# Point mutations in a minibinder against a Streptomyces DUF2795 protein

The target was a DUF2795 domain-containing protein from Streptomyces.

Target sequence: MAGISPPDLQKALSGVGYPADSEQLRQAAEHNHAPKEVTDRISHLGKRTFENPAEVSKAVFRDE

Starting binder sequence: EVKLHGYTGEEFKKLSVEEKQRLLNNVEDDMKKFLKEAGDTVEEKVRNIFEYLRILEEALKEPDLSKEVRGKVESVMSKLVQIAWEKRKAHQ

Computed backbone of the complex, before any changes:
């Protein structure tokens, strides 16, 4: 099954300074050479600001 | 209804800073109790985990929580995301 795991996301966003918006997260993931699946999921978070990594994880792994 | 230490999210928001600090210092214990009663189906369990996460996220908006307590809450949130992900993966 293709998909990302919570550890994949954590590694992709290593070094991010919070608060961070979705574009800053996407750029960090690209800088960290994250797989396309991770950067695509981040691009679908919409325009919002995240206060900490747990908020990002919650948003990424929530099914609507 | 999902609750944090027996409080709804709205009830928890009204507590004093000292009460929030004390209760959130024990958030891992509350998480364990919550997980025992989280639901009958995988879908219910995952839905209730994300409701509990929403309450924790709101609780972190209290500006006067200590760094130590914030860290404990964030750690519990990370564990819960992992648990929800594992339950979905196992159910597929």
């Amino acid at each position: 099954m293709a998909g990302i795991s919570p550890p994949d996301l954590q590694k992709a966003l290593s070094g991010v300074g919070y608060p961070a918006d979705s574009e800053q997260l996407r750029q960090a993931a690209e800088h960290n050479h994250a797989p396309k699946e991770v950067t695509d999921r981040i691009s679908h978070l919409g325009k919002r600001t995240f206060e900490n990594p747990a908020e990002v994880s919650k948003a990424v792994f929530r099914d609507e | 209804e999902v609750k944090l230490h027996g409080y709804t999210g709205e009830e928890f928001k009204k507590l004093s800073v000292e009460e929030k600090q004390r209760l959130l210092n024990n958030v891992e214990d509350d998480m364990k109790k919550f997980l025992k009663e989280a639901g009958d189906t995988v879908e219910e369990k995952v839905r209730n985990i994300f409701e509990y996460l929403r309450i924790l996220e709101e609780a972190l908006k209290e500006p006067d929580l200590s760094k130590e307590v914030r860290g404990k809450v964030e750690s519990v949130m990370s564990k819960l995301v992992q648990i929800a992900w594992e339950k979905r993966k196992a159910h597929q």

All structures, and all gains, losses and ties in binding, were computed rather than measured.

## F50->W

In helix 3 of the binder, F50 lay against target residues K58, F61 and R62. In the prediction, the F50->W mutant looked like a large step backward from the starting sequence, which remained the parent. No reliable bound arrangement emerged, so the cause was uncertain, but the larger indole ring may not have fitted the space that held phenylalanine.

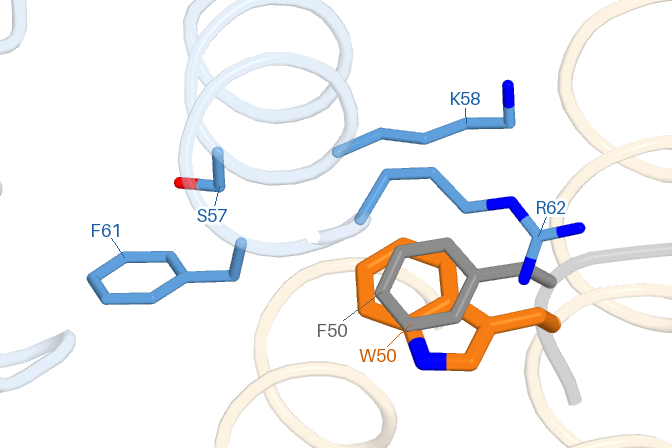
F50->W beside target S57, K58, F61 and R62, with the old side chain in gray, the new one in orange and target residues in blue. Only one of the repeated predictions is pictured each time, with dashes for its possible hydrogen bonds; some don't hold up in repeat predictions, and the text doesn't count them.

## A90->R

Binder A90, in helix 4, made no consistent contact with the target. The predicted binding of the A90->R variant roughly paralleled that of the parent sequence, and alanine was retained. Arginine found no lasting partner either, suggesting that this position lay outside the interface.

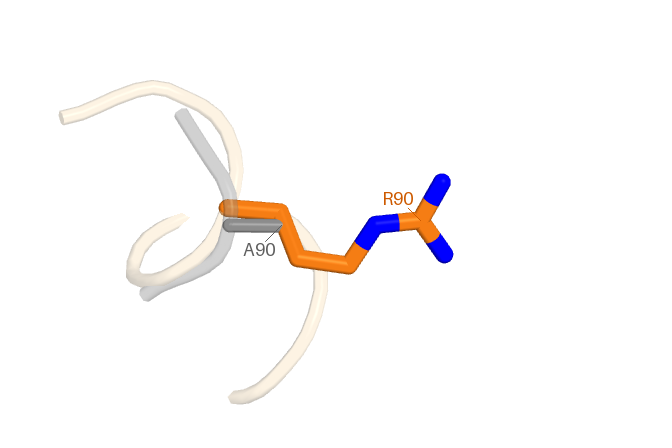
A90->R, with no target residue near enough to be drawn.

## R88->K

R88, in binder helix 4, donated a hydrogen bond to the backbone of target F61. In the R88->K variant, the modelled association was far weaker than in the parent sequence, and the mutation was dropped. The binder could not be placed with confidence. Because lysine preserved the charge, the reach and hydrogen-bonding geometry of arginine's guanidinium group probably mattered.

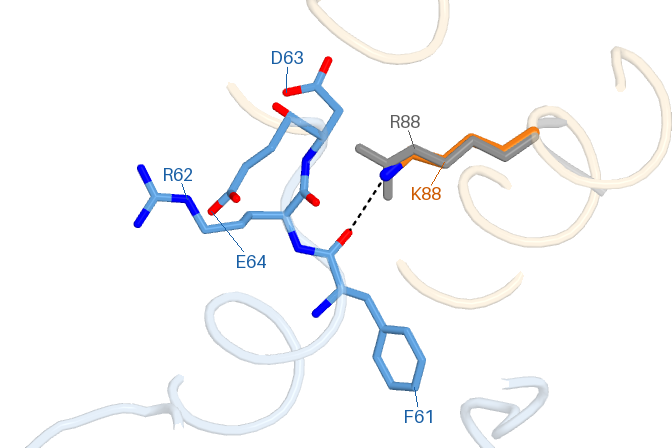
R88->K beside target F61, R62, D63 and E64.

## E74->I

E74, also in binder helix 4, rested against N52 in a target loop. When E74->I was computed against the parent sequence, the outcome was positive for binding, and the mutation was carried forward. Isoleucine still met N52, while binder Q82 gained a contact with target P6. A compact nonpolar side chain may have covered this spot without the cost of stripping water from a carboxylate.

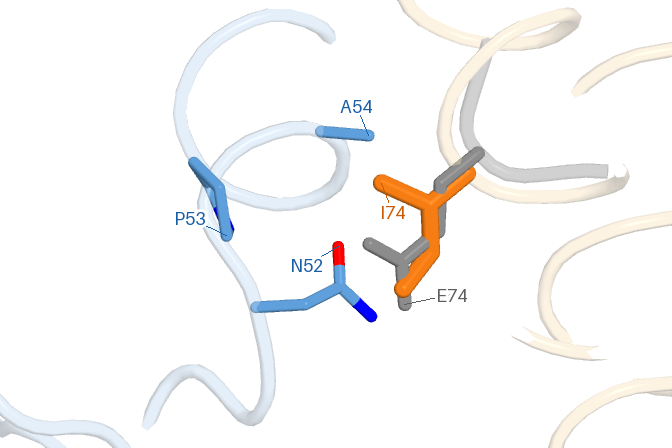
E74->I beside target N52, P53 and A54.

## F50->N

This design put a small amide in place of the binder ring that touched target K58, F61 and R62. The F50->N mutant was predicted to be a major setback, and the parent sequence carrying E74->I stood. Modelling gave no dependable complex. Asparagine presumably lacked the broad nonpolar face needed to cover F61 and the hydrocarbon stems of K58 and R62.

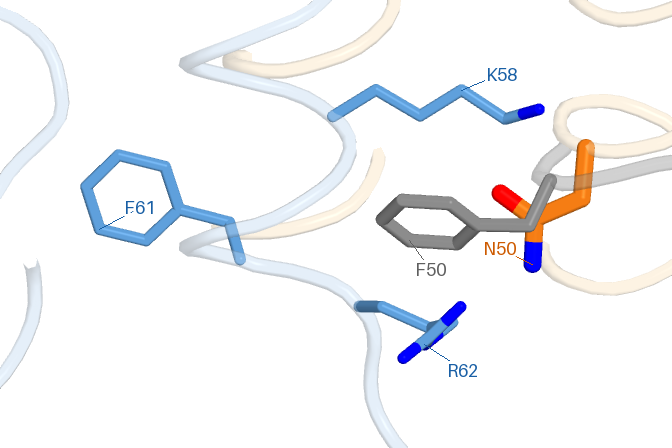
F50->N beside target K58, F61 and R62.

## M77->W

In binder helix 4, M77 touched A54 on a target helix. The computed binding of the M77->W variant fell far short of the parent sequence's, so methionine stayed. No trustworthy placement was found. A rigid, bulky indole may have held the helices apart where flexible methionine could adapt.

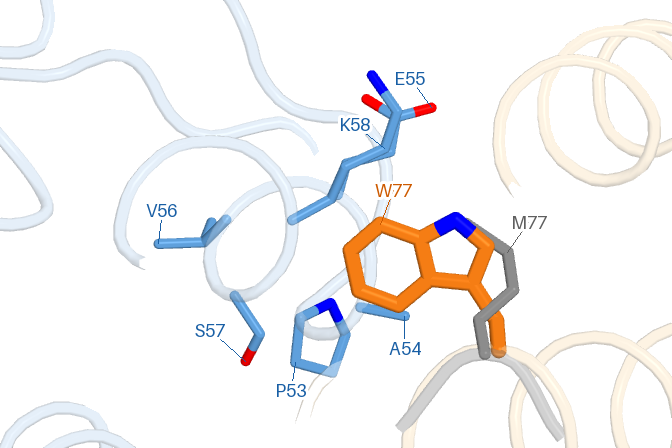
M77->W, superimposed on the earlier design's pose, beside target P53, A54, E55, V56, S57 and K58.

## W85->K

W85, in binder helix 4, hydrogen-bonded to the backbone of target I4 and nestled against S5, P6 and F61. In the W85->K variant, attachment was predicted to be much weaker than in the parent sequence, and the mutation was rejected. The bound geometry was unresolved. Lysine probably could not replace a flat ring system that offered both a fixed hydrogen-bond donor and a wide packing surface.

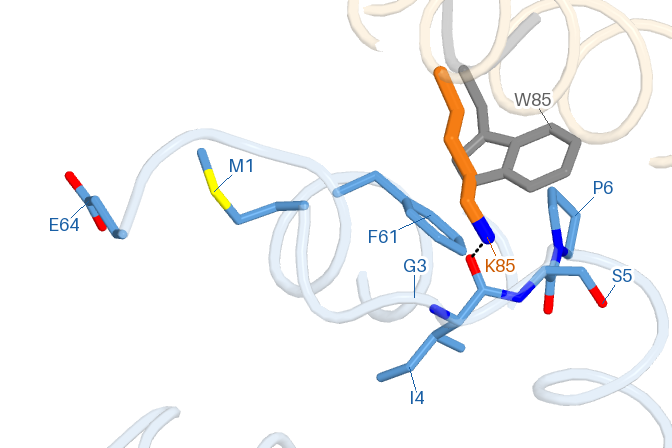
W85->K beside target M1, G3, I4, S5, P6, F61 and E64.

## Q92->F

Q92, in the loop at the binder's C terminus, had no persistent partner on the target. The computed outcome of Q92->F was strongly negative for binding, and the parent sequence was kept. Phenylalanine made no stable contact either, so the contacts did not explain the loss.

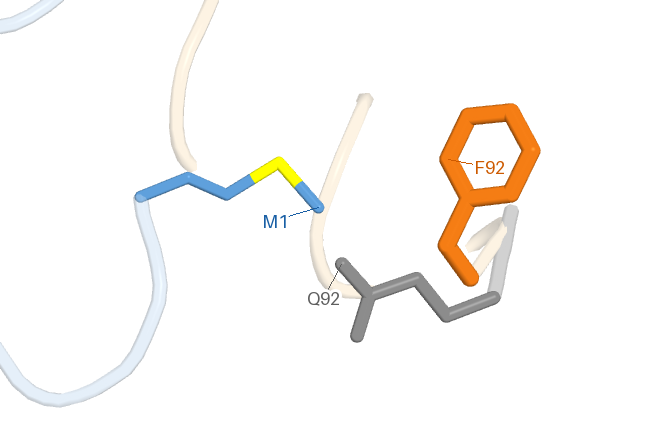
Q92->F with target M1.

## L53->A

Binder L53, in helix 3, leaned on target K58. The L53->A mutant looked like an improvement in the prediction, and the mutation joined E74->I in the parent sequence. Alanine only grazed K58. Less contact did not by itself explain the gain, although the smaller side chain may have given the lysine more room to settle among its other partners.

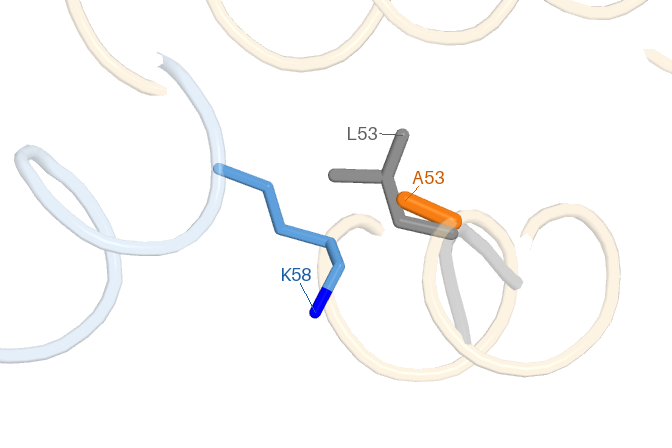
L53->A beside target K58.

## F50->L

Here an aliphatic side chain replaced binder F50, whose ring spanned target K58, F61 and R62. In predicted binding, the F50->L variant greatly underperformed the parent sequence and was set aside.

Leucine reached only F61. Binder V46 and A84 also came against target F61, and binder Q82 met target P7. However, binder E57 lost its salt bridge to target R48 and its packing against K58, and binder R88 lost a hydrogen bond to the backbone of target R62. The interface apparently shifted around the smaller residue. Together with the tryptophan and asparagine designs, this suggested that the site required the shape of phenylalanine as well as its hydrophobicity.

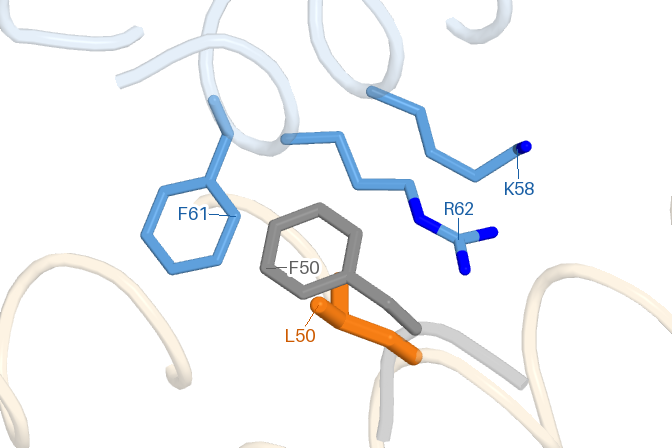
F50->L beside target K58, F61 and R62.

## I74->Y

The isoleucine introduced at binder position 74 sat against target N52. In the I74->Y variant, the modelled interaction was far weaker than in the parent sequence, so isoleucine remained. Tyrosine still touched N52, but the salt bridge between binder E57 and target R48 disappeared. The large ring may have nudged the binder enough to separate that pair.

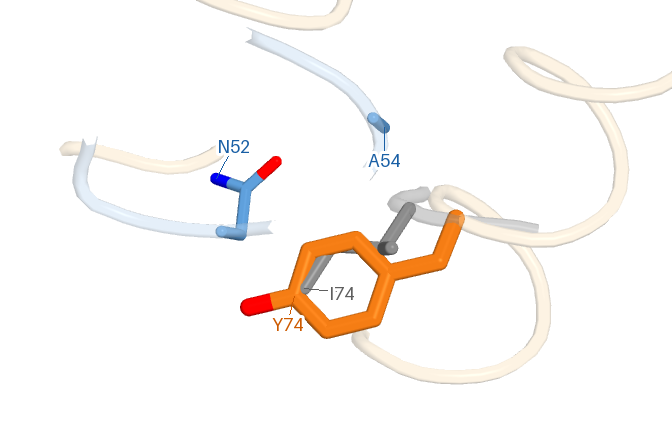
I74->Y beside target N52 and A54.

## R54->D

R54, in binder helix 3, made only glancing contact with target K58. Computed against the parent sequence, the charge reversal R54->D was favorable for binding, and it was kept alongside L53->A and E74->I. Aspartate formed salt bridges with target K58 and R62. The likely reason for the gain was electrostatic: a positive residue facing a positive patch had given way to a complementary negative one.

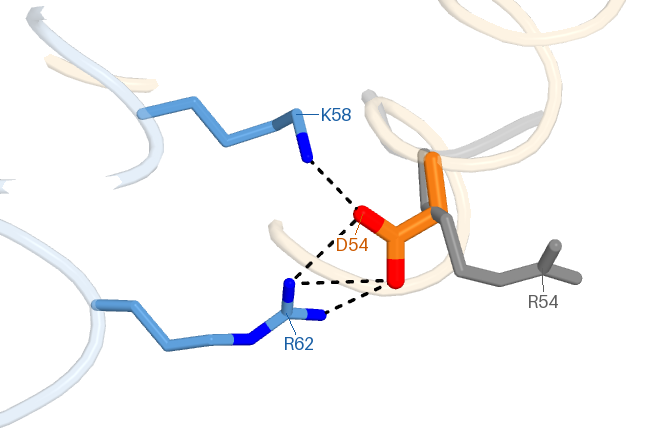
R54->D beside target K58 and R62.

## R88->Y

In the updated parent sequence, binder R88 hydrogen-bonded to the backbones of target F61 and R62 and lay against E64, forming a salt bridge with it. The R88->Y mutant looked like a step backward in predicted binding and was not retained. Tyrosine touched target M1 and E64, but the backbone hydrogen bonds and salt bridge were gone. Ring packing seemed a poor exchange for these polar interactions.

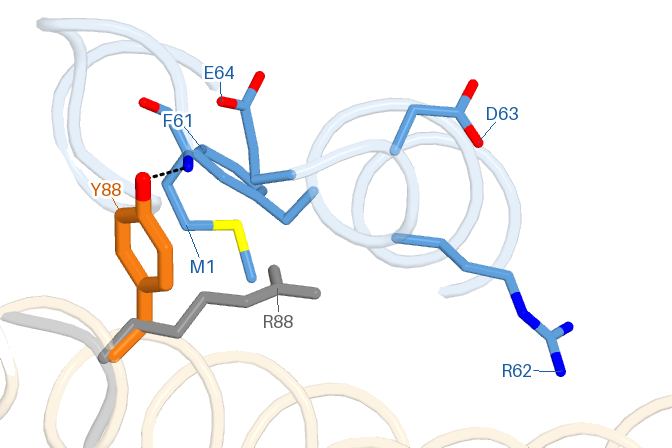
R88->Y beside target M1, F61, R62, D63 and E64.

## V81->D

Binder V81, in helix 4, was tucked against S57, K58 and F61 on the target helix. The V81->D variant trailed the parent sequence by a wide margin in predicted binding and was discarded.

Aspartate made a hydrogen bond to target S57 and a salt bridge to R62, and binder I74 picked up target P53. Meanwhile, binder F50 lost its packing against target K58 and F61, and binder A53 parted from K58. Accommodating a charge in this snug position probably cost more in nonpolar packing than the new bonds repaid.

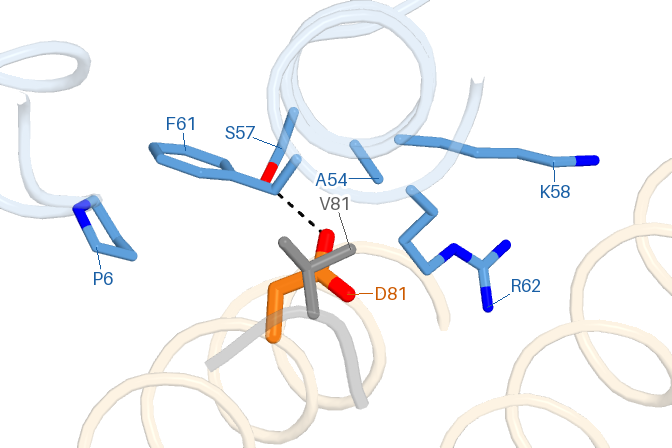
V81->D beside target P6, A54, S57, K58, F61 and R62.

## V81->T

The same binder valine, in contact with target S57, K58 and F61, was next changed to threonine. In the V81->T variant, binding was expected to be about as strong as in the parent sequence, and valine stayed. Threonine kept the contacts with S57 and F61, though not with K58. Its similar size, beta-branched shape and lack of charge probably explained why it was tolerated where aspartate was not.

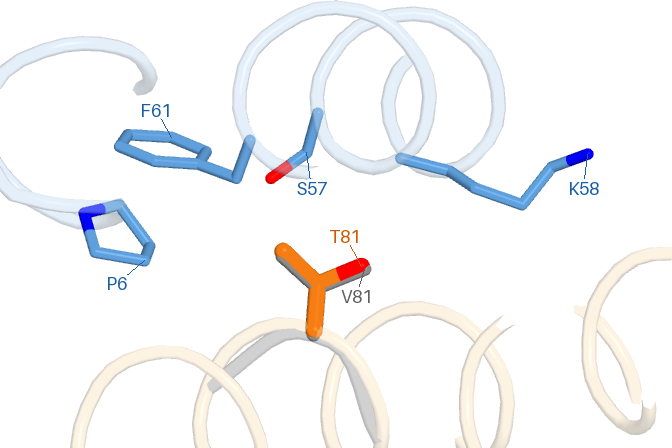
V81->T beside target P6, S57, K58 and F61.

## M77->A

Binder M77 now lay across target A54 and E55. The computed outcome of M77->A was essentially flat for binding, leaving the parent sequence unchanged. Alanine just brushed A54, and binder A53 and E57 no longer packed against target K58. The contacts did not show why these losses cost so little. Taken with M77->W, the result suggested that this position tolerated trimming much better than added bulk.

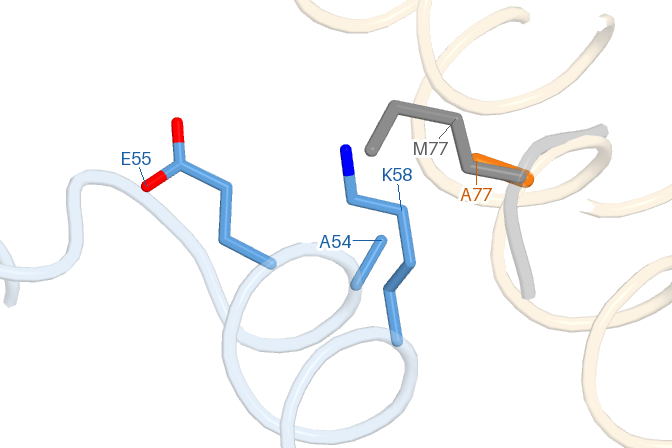
M77->A beside target A54, E55 and K58.

## L53->A, R54->D and E74->I together

The best design carried L53->A, R54->D and E74->I. Its interface was modelled with confidence, and its predicted binding was far better than that of the starting sequence.

Final binder sequence: EVKLHGYTGEEFKKLSVEEKQRLLNNVEDDMKKFLKEAGDTVEEKVRNIFEYADILEEALKEPDLSKEVRGKVISVMSKLVQIAWEKRKAHQ

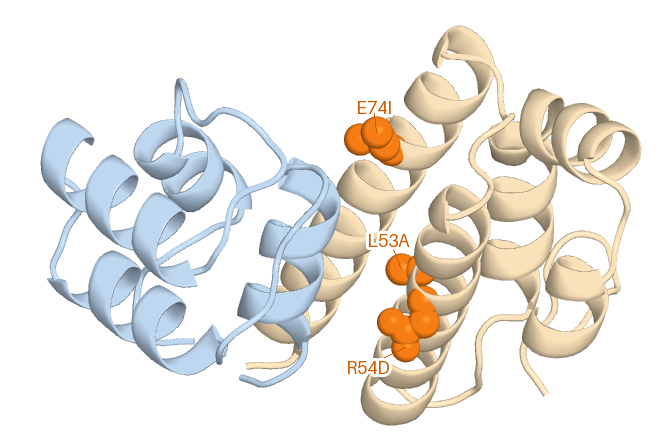
The whole final complex, with the target in pale blue, the binder in pale orange and the side chains that differ from the start as orange spheres.

The predictions favored a binder whose helices 3 and 4 surrounded target F61 with closely fitting side chains. These were phenylalanine at binder position 50, a small, uncharged, beta-branched residue (valine or threonine) at 81, and tryptophan at 85, which also reached target I4, S5 and P6.

Around this core, they favored complementary charges. Binder D54 paired with target K58 and R62, and binder R88 engaged target E64 and the nearby backbone. Binder E57 bridged to target R48 and K58, although its contribution was never tested by mutation. Elsewhere on the binder, compact side chains were preferred, with alanine at 53 and isoleucine at 74, while either methionine or alanine served at 77.

The predictions disfavored bulky aromatic rings at binder positions 74 and 77, a positive charge at 54, a carboxylate at 81, every replacement tried for F50, W85 and R88, and, for no evident reason, phenylalanine at 92.